User: The target is a GAF domain-containing protein from Bacilli: MSQKTERYELLIQQAKGLLTGEFDLVANMSNLASLIFSELPDLNGTSFYRYQNDELILGPFQGKPACMHIAVGAGVCGTVAETKQSEIVPDVHQFKGHIACDSASNSEIVVPIFQDGQFFGVLDLDSPKFNTFDEVDDHYLSQIAPIVFGVPAEKGVIA

The starting nanobody is: QVQLVETGGGLVQPGGSLRLSCTASGFDFIYRGMNWVRQAPGKGLEWLSSIHSNGEQITYADSVKGRFTISRDNAKNTLYLQMNSLQPDDTAVYFCARTKRPGRPGEFDYWGQGTQVTVSS

This is the structural model for those sequences.
């Protein structure tokens, strides 16, 4: 098992532990963004965007101030809102439809978030390095992001 | 070596069903998006369906939506296509294909040799 895989496996356990029995979405997104930002290497931004009124609206995040509104189809996040597919961008400067929201980022991953089959928004991770993200990141982040909706407490877990 | 091997094709009556399998080897199947594509006699390639590495982000072509179901078993390195309500114009060679780049489900880098599906009276 690689160091990246081990880190993600621990991160999933940390996220579930942090959010067990917690269902306030703003608090959950805030804590999960903070957890991801602190536990993964080489990040300069971790942001939730919520899909509302046919656009993405900035939610809880870590890092520098970000774009507050992103149109469907615009930039990496807007492309994910349009296609409902993850995007892994090795070099943001080569991405068609580029939006200059943060000039310090060089690579990016954006995964869609679904709640009960409905598109909720995206989780966006930025890195100051090139080629930071690959298919392993996509695999795990796509599982981690929906944890914001809460994890039911099991009997005997709350002591 | 990356290998994708399709099985489960054959002859079926109109209205019938088939389940195709694609067994993958030579790469970490669990981390890769997968697709089904078909080629009817004398026609070009038609993309049918895509599935994310975690079994989510499923999409279908309009021509098969509601009749075909893509799924995967990551423990068995196997991709599936359940095909229901088959009609003569579903006759084709069916290929599984691996998504070339994460975030690009419509681009493929490896293909199987295909399995023939024939829908005929």
């Amino acid at each position: 098992m690689s160091q990246k895989t081990e880190r993600y496996e621990l991160l999933i356990q940390q996220a579930k532990g942090l959010l067990t029995g917690e269902f306030d979405l703003v608090a959950n997104m805030s804590n999960l963004a903070s957890l991801i930002f602190s536990e993964l290497p080489d990040l300069n931004g971790t942001s939730f965007y919520r899909y509302q009124n046919d656009e993405l609206i900035l939610g809880p995040f870590q890092g520098k101030p970000a774009c507050m509104h992103i149109a469907v189809g615009a930039g990496v996040c807007g492309t994910v809102a349009e296609t409902k597919q993850s995007e892994i961008v090795p070099d943001v400067h080569q991405f068609k439809g580029h939006i200059a929201c943060d000039s310090a980022s060089n690579s990016e991953i954006v995964v869609p978030i679904f709640q009960d089959g409905q598109f909720f928004g995206v989780l966006d991770l930025d890195s100051p390095k090139f080629n930071t993200f690959d298919e392993v990141d996509d695999h795990y982040l796509s599982q981690i992001a929906p944890i914001v909706f809460g994890v039911p407490a099991e009997k005997g877990v709350i002591a | 070596q990356v290998q994708l091997v399709e099985t489960g094709g054959g002859l079926v009556q109109p209205g019938g069903s088939l389940r195709l399998s694609c067994t993958a080897s030579g790469f970490d199947f669990i981390y890769r998006g997968m697709n089904w594509v078909r080629q009817a006699p004398g026609k070009g390639l038609e993309w049918l369906s895509s599935i994310h590495s975690n079994g989510e982000q499923i999409t279908y072509a309009d021509s098969v939506k509601g009749r075909f179901t893509i799924s995967r078993d990551n423990a068995k390195n196997t991709l599936y296509l359940q095909m229901n309500s088959l009609q003569p114009d579903d006759t084709a060679v069916y290929f599984c294909a691996r998504t070339k780049r994460p975030g690009r489900p419509g681009e493929f880098d490896y293909w199987g040799q295909g399995t023939q599906v024939t829908v005929s009276s």

How does it sit on the target?

Reply: In CDR1, I30 and Y31 lie against the target helix carrying E135, V136 and H139, and R32 forms a salt bridge with E135. In CDR2, H52 and S53 hydrogen-bond to target D138 and H139 respectively, and Q57 to Q85 and S86. In CDR3, P102 rests on target I88, and R104 pairs with E87. Numbering is sequential along each chain. All structures and outcomes here are computed predictions, untested by experiment.

User: Binder Y31 touches target E135, V136 and H139. Is Y31H predicted to weaken binding?

Reply: Yes, greatly. No reliable pose emerges, perhaps because histidine is too small and polar for this patch.

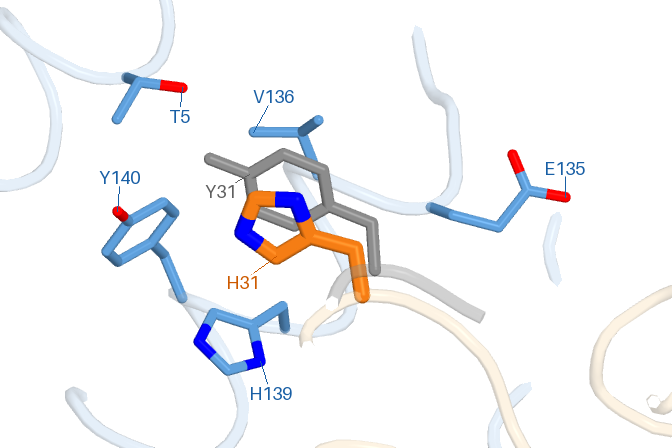
Y31H near target E135, V136 and H139, with the old side chain gray, the new one orange and target residues blue. In every panel, a dashed line is a polar contact in that particular model; the text goes by what most predictions agree on, which may be fewer bonds.

User: At the same position, classify the predicted effect of Y31F on binding: increased, decreased or unchanged.

Reply: Increased, making this variant the running best. F31 contacts target V136, H139 and Y140. Dropping the hydroxyl probably suits this largely nonpolar surface.

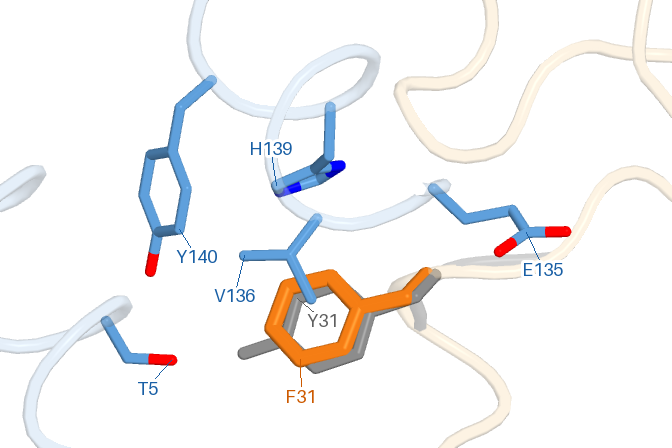
Y31F near target V136, H139 and Y140.

User: Binder F31 occupies that patch, R32 pairs with target E135, and S53 bonds to H139. Is F31Y+R32I+S53G expected to increase affinity?

Reply: No; a large decrease is expected, with no dependable pose. Restoring the hydroxyl, removing the charge and losing the hydrogen bond could each contribute.

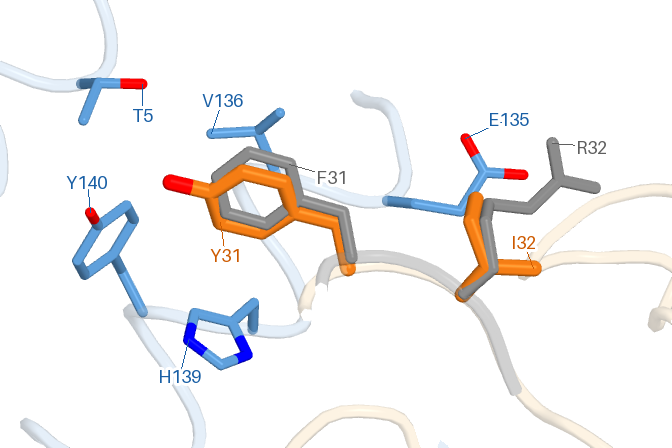
F31Y+R32I overlaid on the earlier pose, near target E135, V136 and H139.

User: Binder R32 pairs with target E135, N54 grazes H139, S142 and Q143, and R101 has no lasting contact. Does R32K+N54S+R101N make a weaker predicted binder?

Reply: No, a stronger one, and all three mutations carry forward. K32 keeps the salt bridge, S54 remains peripheral and N101 stays unengaged. Binder P105 gains contact with target Q85, while Q57 loses its backbone bond to Q85 and P102 leaves S86. No single mutation can be credited.

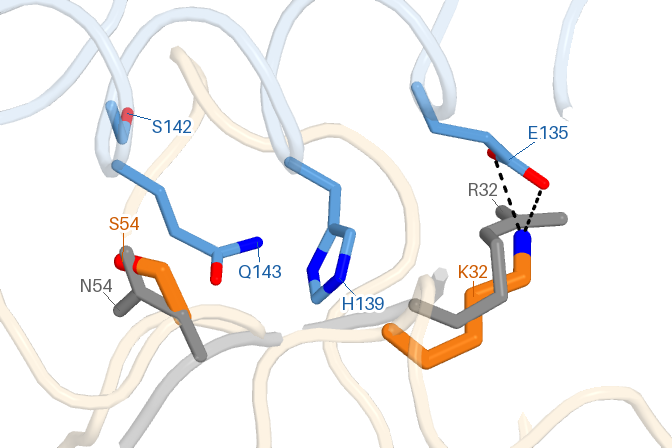
R32K+N54S near target E135, H139, S142 and Q143.

User: Binder P102 rests on target I88. How would you classify the modelled effect of P102L on binding?

Reply: Increased, so L102 joins the running best. It reaches target P90 as well as I88, probably burying more nonpolar surface.

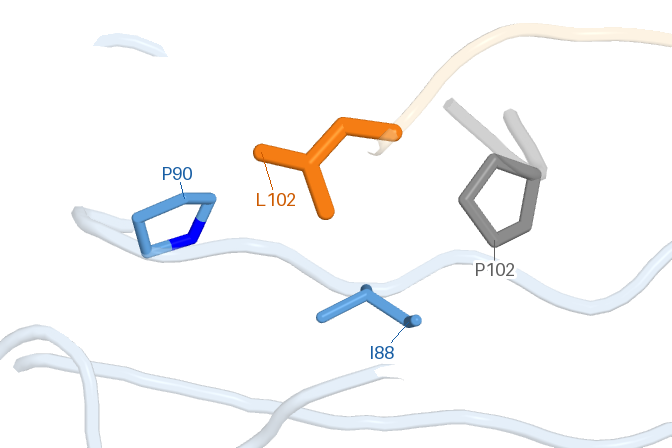
P102L near target I88 and P90, with the old binder overlaid on the new pose.

User: Binder K32 pairs with target E135. Is K32N expected to raise affinity?

Reply: No; a large drop is expected. N32 makes no stable contact, and binder R104 and P105 lose their contacts with target E87 and Q85. A long, positive side chain seems important for reaching E135.

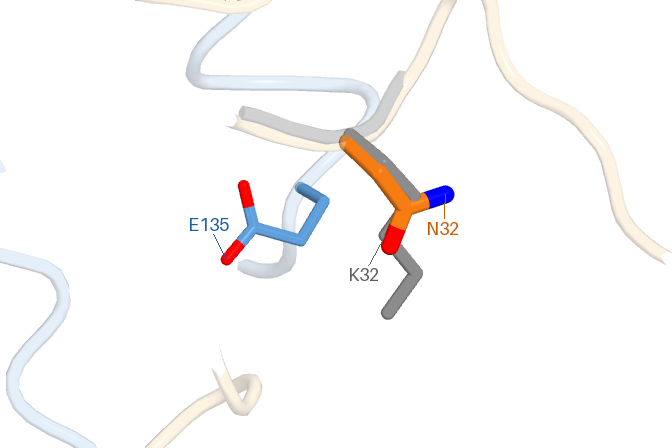
K32N near target E135.

User: Binder L102 touches target I88 and P90. Does L102I weaken predicted binding?

Reply: Yes, so leucine stays. I102 meets target S86, I88, E135 and D138 but leaves P90, and binder Q57 loses a hydrogen bond to target S142. Branching nearer the backbone may seat the loop less well.

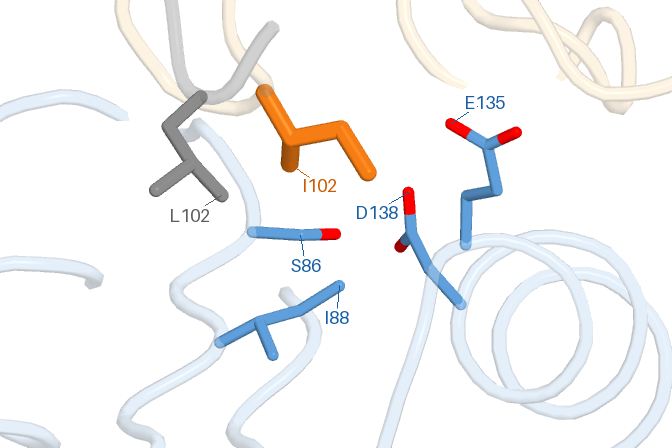
L102I near target S86, I88, E135 and D138, with the old binder overlaid on the new pose.

User: Binder I30 bonds through its backbone to target H139, Q57 bonds to Q85, S86 and S142 and touches P112, and R104 pairs with E87. Classify predicted binding after I30L+Q57L+R104S.

Reply: Sharply decreased, and the pose shifts. L30 keeps its bond and S54 gains contact with target Q143, but L57 only rests against target F114 and S104 disengages. The lost polar contacts are a plausible cause, though the mutations are not separated.

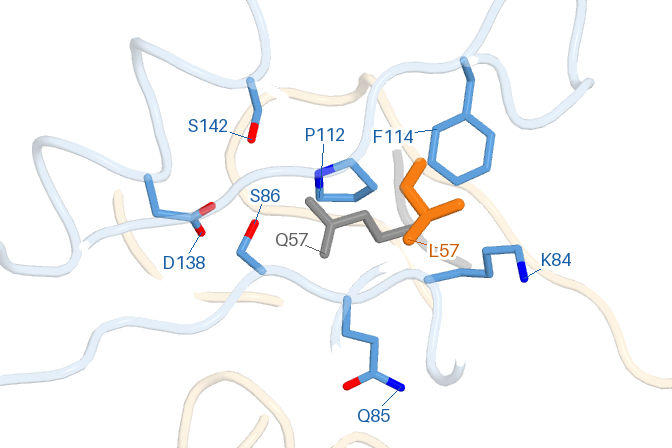
Q57L near target Q85, S86, P112, F114 and S142.

User: Binder Q57 and R104 still hold those contacts, and F31 touches target V136, H139 and Y140. Is F31R+Q57N+R104T expected to increase affinity?

Reply: No; a large decrease is expected, and the binder cannot be placed reliably. Putting charge on a nonpolar patch and shortening two polar side chains may all hurt.

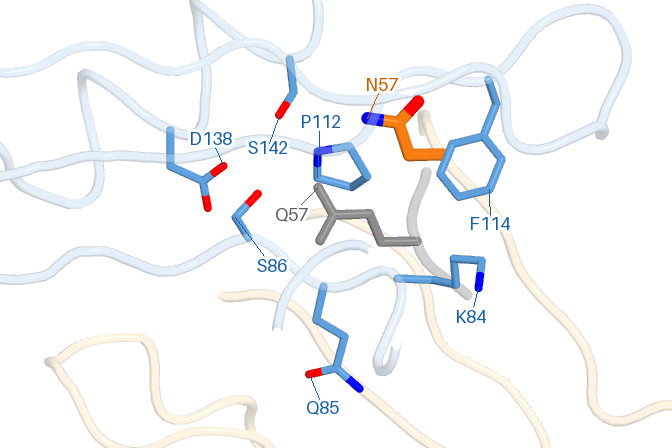
Q57N near target Q85, S86, P112 and S142.

User: Binder E56 only brushes target F114. Does E56L make a weaker modelled binder?

Reply: No, a stronger one, which becomes the running best. Both L56 and S54 now lie against target Q143. Leucine may fit along that side chain more readily than a charged glutamate.

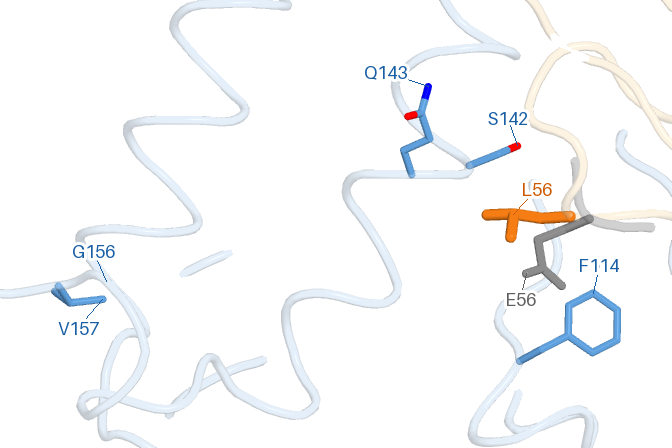
E56L near target F114, S142 and Q143.

User: Binder L102 now touches target I88 and bonds through its backbone to E135, while D28 and G106 lack persistent contacts. Classify predicted binding after D28E+L102P+G106R.

Reply: Essentially unchanged, so the running best stands. E28 and R106 stay unengaged. P102 meets target S86, I88 and E135, and binder G103 bonds backbone to backbone with S86. Binder Q57 trades target S86 and P112 for F114, so gains and losses may cancel.

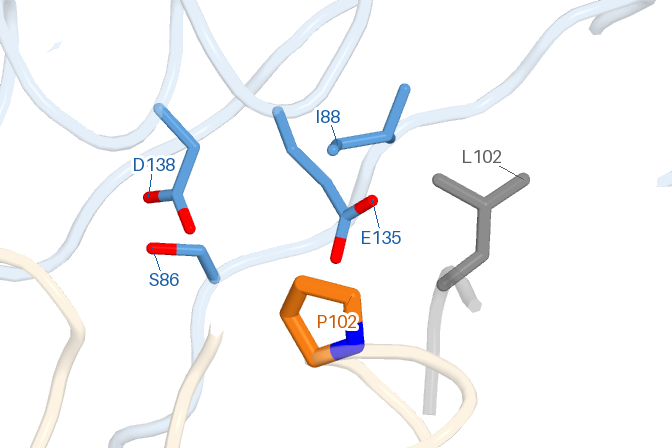
L102P near target S86, I88 and E135, with the old binder overlaid on the new pose.

User: Binder S54 touches target Q143, N101 grazes E135, and G103 has no regular partner. Is S54T+N101R+G103S expected to raise affinity?

Reply: No; a decrease is expected. T54 contacts target H139 and Q143, R101 meets E135, and S103 brushes S86. Binder Q57 gains F114 but loses its bond to the S86 backbone, while S53 and L56 lose packing against H139 and Q143. Extra bulk at 54 may disturb its neighbours, but that mutation is not isolated.

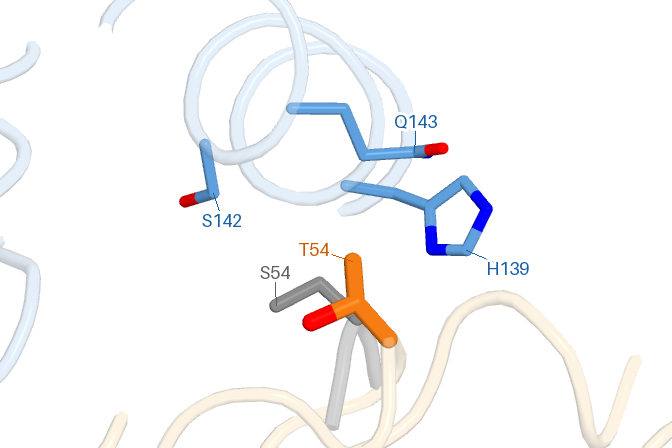
S54T near target H139, S142 and Q143.

User: Binder G33 and G106 lack stable contacts, while L102 engages target I88 and E135. Does G33N+L102P+G106R weaken predicted binding?

Reply: No, it strengthens it, and all three carry forward. N33 grazes target D138, binder H52 gains a hydrogen bond to target S142, and R106 stays unengaged. P102, G103 and Q57 rearrange as in D28E+L102P+G106R. That comparison suggests N33 helps, perhaps by positioning H52, although the variants also differ at 28.

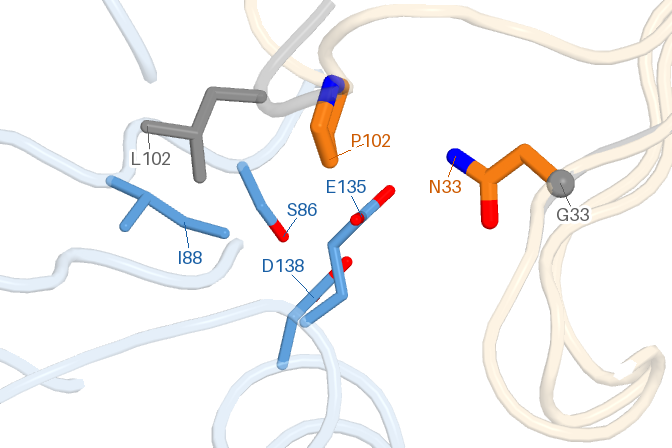
G33N+L102P near target S86, I88, E135 and D138, with the old binder overlaid on the new pose.

User: Binder F31 sits against target V136, H139 and Y140. Classify the predicted effect of F31S on binding.

Reply: Greatly decreased. S31 touches target E135 and V136 but misses H139 and Y140. Binder S53 gains a backbone bond to H139, apparently too little to replace the ring's packing.

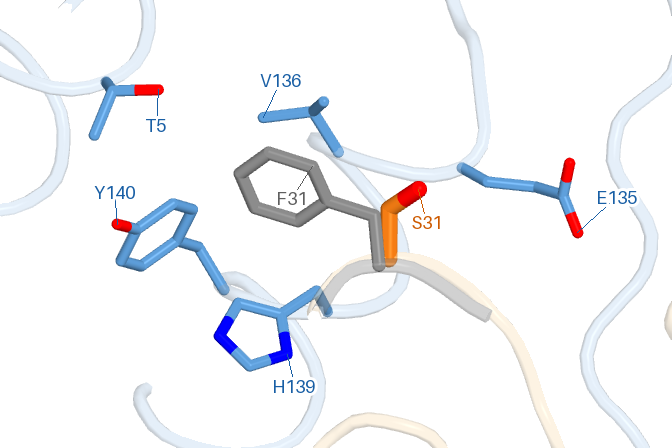
F31S near target E135, V136, H139 and Y140.

User: Binder S54 rests on target Q143. Is S54H expected to increase affinity?

Reply: No; a decrease is expected. H54 contacts target S142 and Q143, but binder H52 loses its S142 bond and L56 leaves Q143. The larger side chain probably crowds them out.

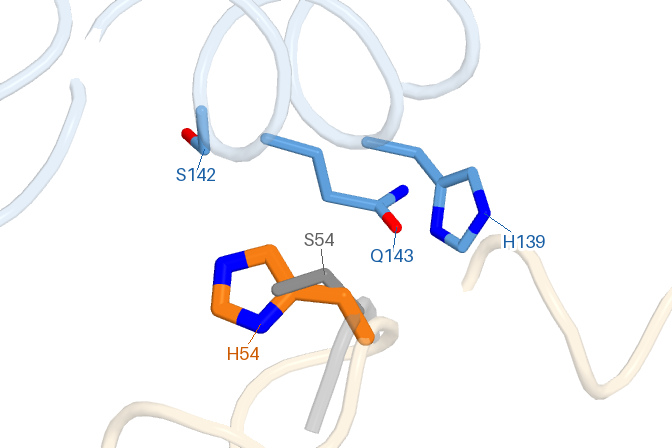
S54H near target H139, S142 and Q143.

User: Which design is best overall?

Reply: The variant carrying Y31F+R32K+G33N+N54S+E56L+R101N+G106R is predicted to bind far better than the start, with a confidently modelled interface. Its sequence is: QVQLVETGGGLVQPGGSLRLSCTASGFDFIFKNMNWVRQAPGKGLEWLSSIHSSGLQITYADSVKGRFTISRDNAKNTLYLQMNSLQPDDTAVYFCARTKNPGRPREFDYWGQGTQVTVSS

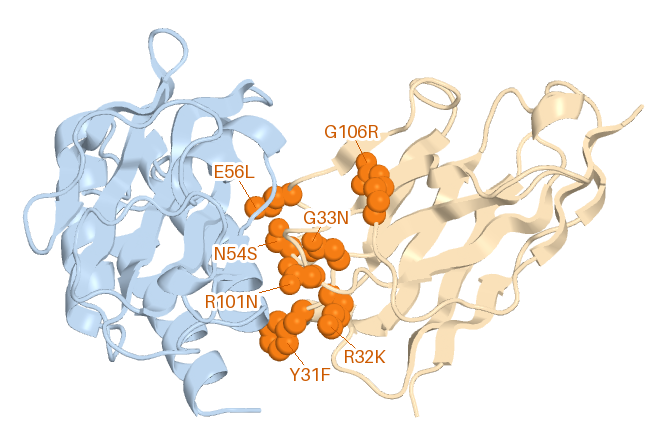
The final complex, with the target pale blue, the binder pale orange and side chains that differ from the start as orange spheres.

User: What does this target want from a binder?

Reply: In CDR1, the predictions favor phenylalanine at 31 against target V136, H139 and Y140, and a long positive side chain at 32 for E135. The backbone of I30 bonds to H139.

In CDR2, they favor hydrogen bonds from H52 to target D138 and S142 and from S53 to H139, with a small serine at 54 and leucine at 56 against Q143. In CDR3, P102 covers target S86, I88 and E135, the G103 backbone bonds to S86, and P105 meets Q85. Leucine also suits 102, where isoleucine does less well.

The predictions argue against small or polar residues at 31, losing the charge at 32, and added bulk at 54. Replacing Q57 and R104 looks risky too, though they only change together, and the best design retains neither Q57's hydrogen bonds nor R104's salt bridge.